Researcher: The target is a CheW-like domain protein from Candidatus Berkiella aquae.

Target sequence: MVMSMIDCNILAFKGNYYLLPTLAIAQAIILPGEYNVNIHSPFLGFYDWQNLKVPIVTFDLLPVQGKLRQPKIAILHGLPQNGNLSILATLFDGRARRIQLNEENLIWADESQMLATVTIQKENIDVVIVDLQKLSMQANQLAMMSVTQITK

Starting minibinder: MSRRRREDEEERPAEALISLYLAQVLINIYQLADELTVEEIDEIIDKARSVLRSFRRRRGGNSERINELMRDLEEAIEELEELKRRKRRQ

Here is the predicted structure of the unmutated complex.
Amino acid sequence: MVMSMIDCNILAFKGNYYLLPTLAIAQAIILPGEYNVNIHSPFLGFYDWQNLKVPIVTFDLLPVQGKLRQPKIAILHGLPQNGNLSILATLFDGRARRIQLNEENLIWADESQMLATVTIQKENIDVVIVDLQKLSMQANQLAMMSVTQITK
Amino acid sequence: MSRRRREDEEERPAEALISLYLAQVLINIYQLADELTVEEIDEIIDKARSVLRSFRRRRGGNSERINELMRDLEEAIEELEELKRRKRRQ
Repeated sequence: MVMSMIDCNILAFKGNYYLLPTLAIAQAIILPGEYNVNIHSPFLGFYDWQNLKVPIVTFDLLPVQGKLRQPKIAILHGLPQNGNLSILATLFDGRARRIQLNEENLIWADESQMLATVTIQKENIDVVIVDLQKLSMQANQLAMMSVTQITK
Repeated sequence: MSRRRREDEEERPAEALISLYLAQVLINIYQLADELTVEEIDEIIDKARSVLRSFRRRRGGNSERINELMRDLEEAIEELEELKRRKRRQ
């Protein structure tokens, strides 16, 4: 079976590679040295983007542990339920690689410790397929929980 | 190698690709709809239908997860058809 090519980007975070459609990335921003993120939560705070407070989350929904060499944020088009649009951000390190994919480029990898992980044959790398709807839902949930905690 | 392992190796890449494609279509619907022309919507619909046709041809059938994604893509096509009708009335 042969399908059309899909333009995707690969983003690195904590030694893992995360794959999502290129169309999902609204902007990539170098994180300023003065910007403080909450390293004890998968919710890293809000980033002010185009007059929006955009929640920042980790790709794996776990706290940052360790150092990032060149921290950046990717502003993503979210896929919220109930018709409400959301914008979210994720933290990544290094360069955002672009790649075109079809079924013939991918080999299934072991899922025992990972989400949807596949191997990209030509690049010889394992990537985690980002479930954008799930990530969007979790980002909103984490942001709402953080605001509730602050107001108590 | 077992037949089960070989089927898993084929099913996971297909699942990954249809889920990435569906996300791309949903972004067009929910984030970019105002910027799309009728012609661009037609192109998206045509590609989505081609993807569905490819999955319907798969021998041995599709997993339940892939069937769910196919149903979601069918619903997205319906939303694109409705969007196209609205733009033509404007």

Modeller: Every structure and outcome here is computed, and none is measured.

Researcher: What happens with E9D and L20D, both in the binder's first helix?

Modeller: The pair is predicted to be severely damaging. Binder Leu20 sits against the target's Leu19, Leu20, Pro21 and Ile129, while binder Glu9 only grazes target Trp108. The variant cannot be placed reliably, probably because a charged aspartate suits that nonpolar patch poorly. The starting design remains the parent sequence.

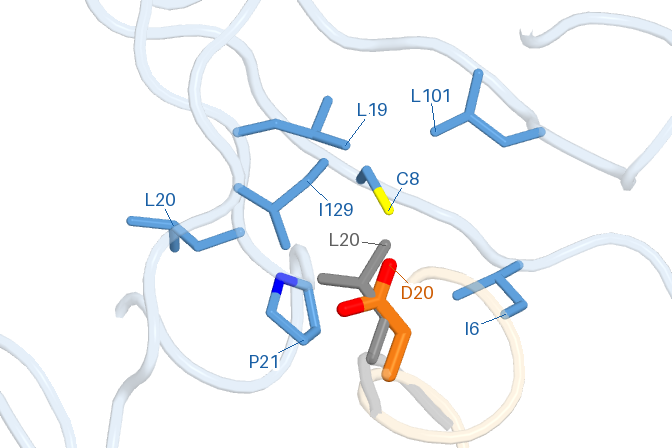
L20D laid onto the earlier pose, with the old side chain gray, the new one orange and target residues, including Leu19, Pro21 and Ile129, blue. Each close-up shows one of several predicted models, with close polar atoms joined by dashes; some don't hold up in repeat predictions, and the text doesn't count them.

Researcher: What about A16P in that helix, with R58E in a loop?

Modeller: Predicted binding is much weaker, so neither is kept. Binder position 16 moves from target Ile129 to Trp108 and Ala116 as the pose shifts, and reversing the charge at 58 removes a salt bridge to target Glu103. Proline also tends to disrupt helices, so either substitution could be responsible.

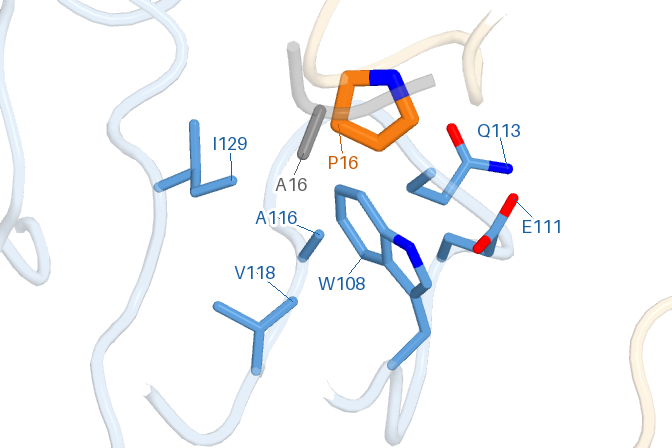
A16P with target Trp108, Ala116 and Ile129.

Researcher: And E10D with V51L, in the first and second helices?

Modeller: These are predicted to be tolerated, without a gain, so the parent sequence stands. Either acid at binder position 10 just brushes target Glu103. Binder Val51 has no consistent partner, and leucine only skims target Ser4, so both positions look peripheral.

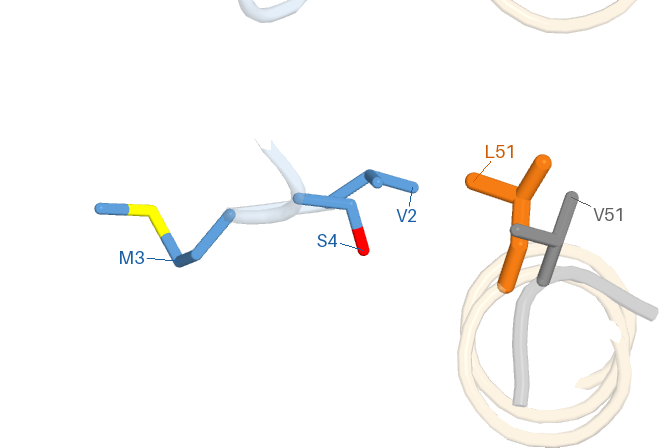
V51L beside target Val2, Met3 and Ser4.

Researcher: How does A16N with L20M fare?

Modeller: The modelled interface deteriorates sharply, and both are discarded. Binder Ala16 and Leu20 share target Ile129 as a partner, but the variant has no dependable placement. Asparagine adds polarity there, and flexible methionine may fit less well than branched leucine, though their effects cannot be separated.

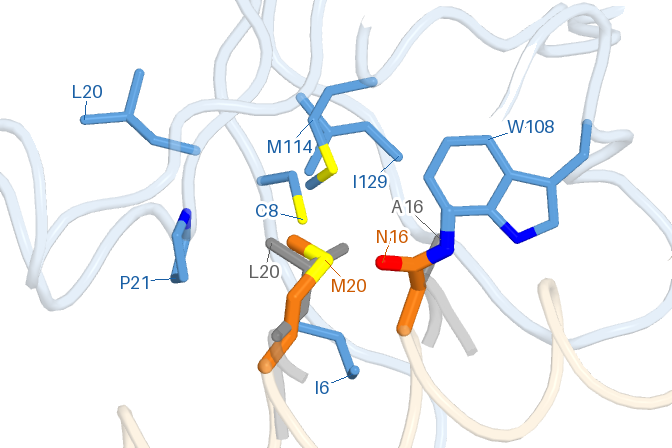
L20M and A16N with target Ile6, Pro21, Trp108 and Ile129.

Researcher: What do A14E and Q31T do in the first helix?

Modeller: They are predicted to be damaging and are dropped. Binder Gln31 lies against target His77 and hydrogen-bonds to the backbone of Gly78 and Ser86. Threonine keeps only the histidine contact, perhaps being too short to reach the backbone. Binder position 14 loses its faint contact with target Glu103, and the pose shifts.

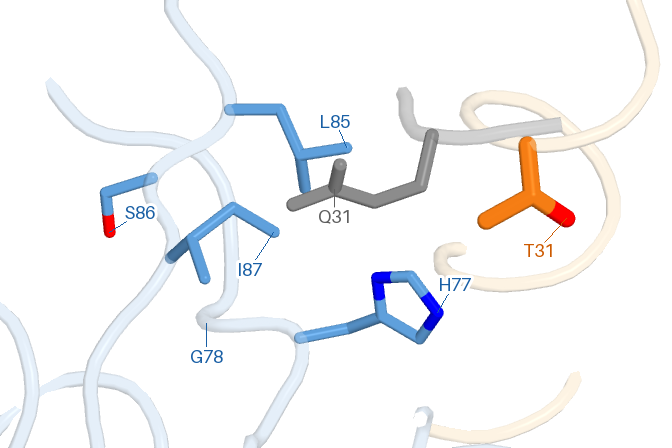
Q31T with target His77, Gly78 and Ser86.

Researcher: Suppose the first helix takes I18S and L32E.

Modeller: That is expected to reduce affinity greatly, and the parent sequence stays. Binder Leu32 rests on target Leu23, an unfavorable neighbor for a carboxylate. Binder Ile18 has no lasting target contact, although serine there might weaken the helix. With no trustworthy pose for the variant, both explanations are tentative.

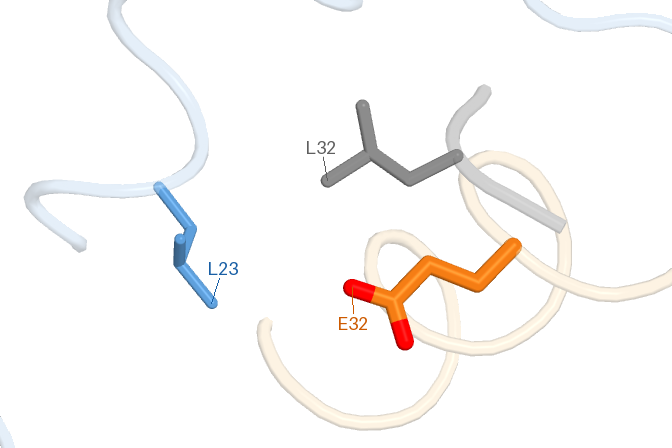
L32E beside target Leu23.

Researcher: What if A16P comes with A23N, also in the first helix?

Modeller: Predicted binding is weaker, so the pair is set aside. Binder Pro16 keeps target Ile129 and adds Leu106 and Trp108. Binder Ala23 only grazes target Pro21 and Leu79, whereas asparagine meets Leu132. These added contacts do not explain the loss. Proline may strain the helix, and binder Glu15 now approaches the like charge of target Glu111.

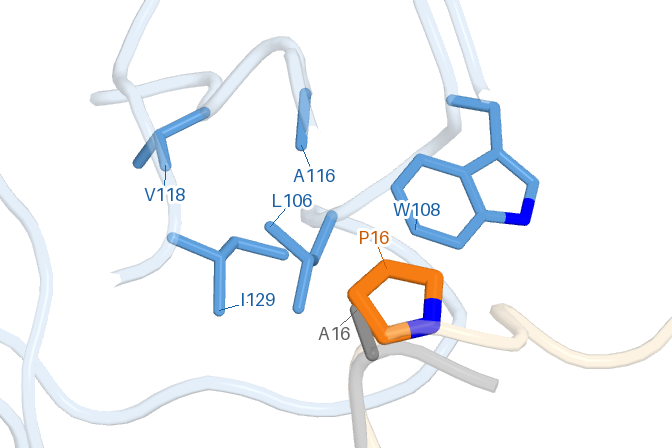
A16P with target Leu106, Trp108 and Ile129.

Researcher: How about R12F with L20N, in the same helix?

Modeller: The modelled interface deteriorates badly, and neither is retained. Binder Arg12 lies on target Trp108 and forms a salt bridge with Glu111, a bond phenylalanine cannot make. Asparagine at binder position 20 would bring a polar amide to the nonpolar patch. No reliable pose emerges, as in the other steps replacing this leucine, which suggests it matters, although each includes a second substitution.

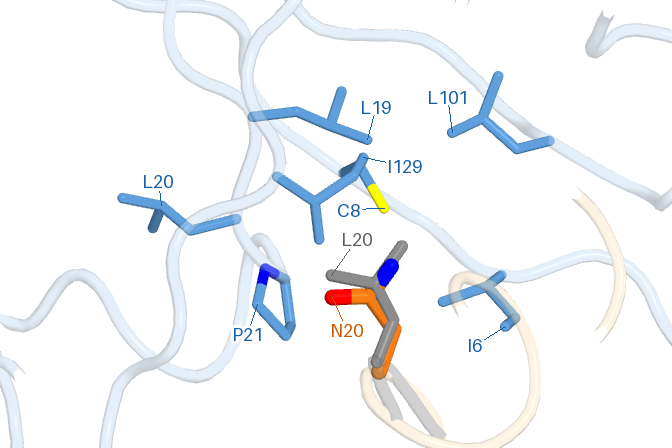
L20N laid onto the earlier pose, with target Leu19, Leu20, Pro21 and Ile129.

Researcher: And R12K with A23Q?

Modeller: This pair is expected to enhance affinity and becomes the parent sequence. Where alanine hardly reaches the target, binder Gln23 fits against target Leu79 and Leu132 and hydrogen-bonds to the backbone of Val130 and Leu132. Binder Lys12 keeps target Trp108 but loses the salt bridge to Glu111. The new hydrogen bonds plausibly outweigh that loss, though neither substitution appears alone.

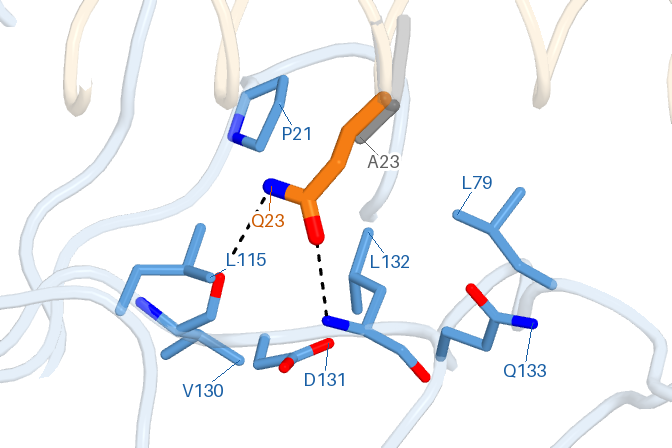
A23Q with target Leu79, Val130 and Leu132.

Researcher: What follows from adding L17F and Q24E to the first helix?

Modeller: Predicted binding is stronger, and both join the parent sequence. Binder Phe17 keeps the leucine's contacts with target Asn102 and Glu103 and extends to Ser4 and Ile6, so the larger ring may fill that surface better. Binder position 24 switches from target Leu23 to Pro21. Elsewhere, binder Ser19 gains a hydrogen bond to target Glu111, although binder Glu15 comes near that same acid. The gain belongs to the pair.

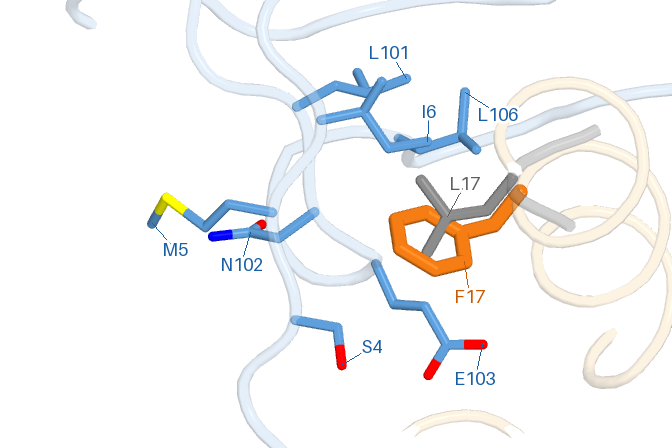
L17F with target Ser4, Ile6, Asn102 and Glu103.

Researcher: What about Q23N, with K47L in the second helix?

Modeller: That step is predicted to be highly damaging and is not kept. Binder Asn23 only skims the target and loses the glutamine's hydrogen bonds to target Val130 and Leu132, probably because it is one carbon shorter. Replacing binder Lys47 also removes a hydrogen bond to the backbone of target Met5, leaving a leucine that just brushes Ser4. Both losses may contribute.

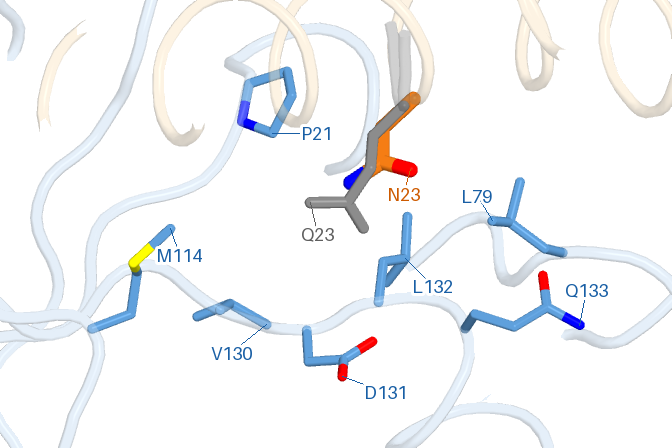
Q23N with target Leu79, Val130 and Leu132.

Researcher: How does Q31H fare with S54R in the second helix?

Modeller: Predicted binding is about the same, so the parent sequence stands. Binder His31 keeps target His77 and the hydrogen bond to Gly78, trading the bond to Ser86 for contact with Leu85. Binder Ser54 has no regular partner, while arginine forms a salt bridge with target Glu103, yet the pair brings no net benefit.

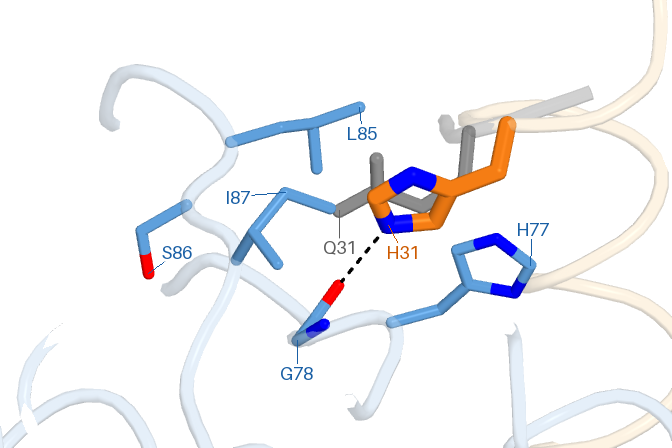
Q31H with target His77, Gly78, Leu85 and Ser86.

Researcher: And Q31H with Y21F in the first helix?

Modeller: These are predicted to be tolerated, with no advantage, and are not carried forward. Either ring at binder position 21 rests on target Ile6, suggesting the hydroxyl is dispensable. Binder His31 again contacts target His77 and bonds to the Gly78 backbone, which may be why it serves where threonine seems not to.

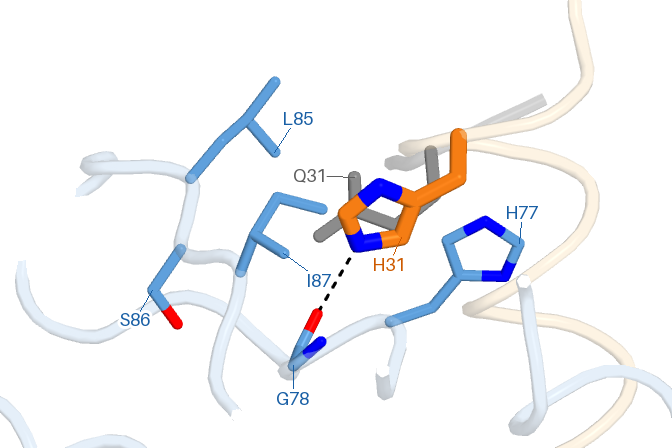
Q31H beside target His77 and Gly78.

Researcher: Suppose that helix takes E24T and Y30Q.

Modeller: The modelled interface deteriorates, so both are dropped. Binder Glu24 lies against target Pro21, and binder Tyr30 against target Pro80. Threonine and glutamine make only glancing contact with those prolines. The shorter reach at 24 or the missing aromatic ring at 30 could account for the loss.

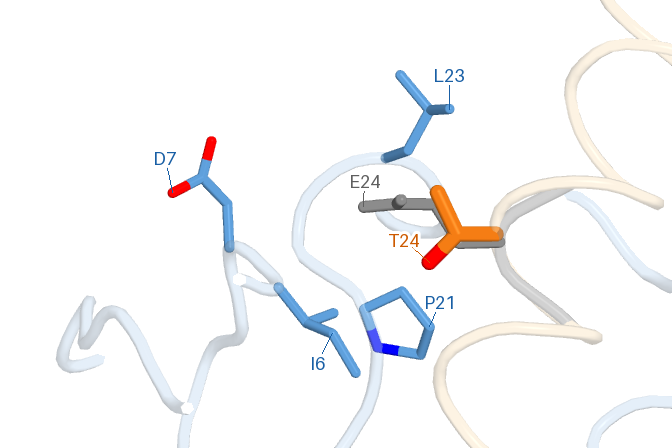
E24T with target Ile6, Pro21 and Leu23.

Researcher: What happens with Y21F and K47R?

Modeller: Expected affinity is essentially unchanged, and the parent sequence stays. Binder Phe21 still meets target Ile6, and binder Arg47 keeps the lysine's hydrogen bond to the backbone of target Met5. Both substitutions appear to preserve the chemistry those contacts need.

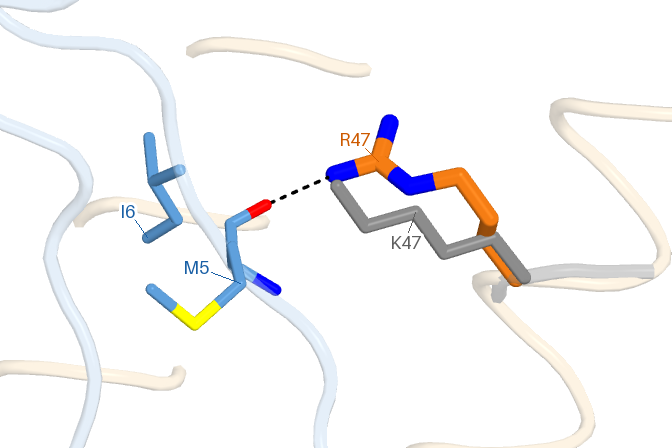
K47R with target Met5 and Ile6.

Researcher: Which design comes out best overall?

Modeller: The one carrying R12K, L17F, A23Q and Q24E. Its predicted binding is far stronger than that of the starting design, and its interface is modelled with confidence.

Final sequence: MSRRRREDEEEKPAEAFISLYLQEVLINIYQLADELTVEEIDEIIDKARSVLRSFRRRRGGNSERINELMRDLEEAIEELEELKRRKRRQ

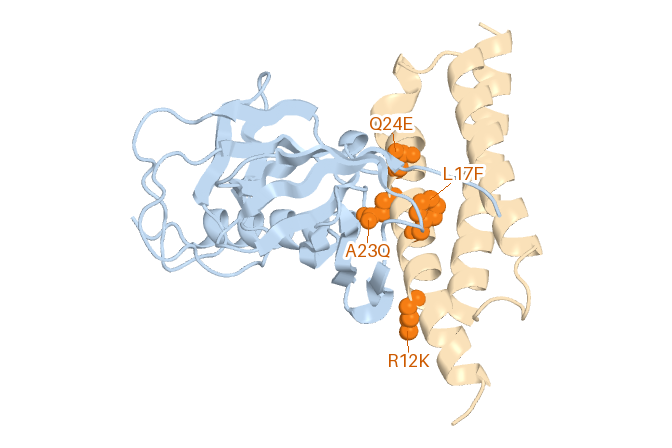
The whole final complex, with the target pale blue, the binder pale orange and the side chains that differ from the start as orange spheres.

Researcher: What does this target want from a binder?

Modeller: The predictions favor a first helix with a largely nonpolar face. Binder Leu20 sits on target Ile6, Leu19 and Pro21, binder Ile27 and Leu32 on target Leu23 and His77, and binder Leu26 on target Leu79. Aromatic rings appear to suit binder positions 17 and 21, near target Ile6, and position 30, against target Pro80.

They also favor polar side chains long enough to bond to the target's backbone: glutamine at binder position 23, glutamine or histidine at 31, and lysine or arginine at 47. Glutamate at 24 accompanies a predicted gain.

The predictions argue against replacing binder Leu20, putting proline or asparagine at 16, placing an acid at 32 or 58, or using asparagine at 23 or threonine at 24 or 31. Because every step pairs two substitutions, these preferences for single positions remain inferences.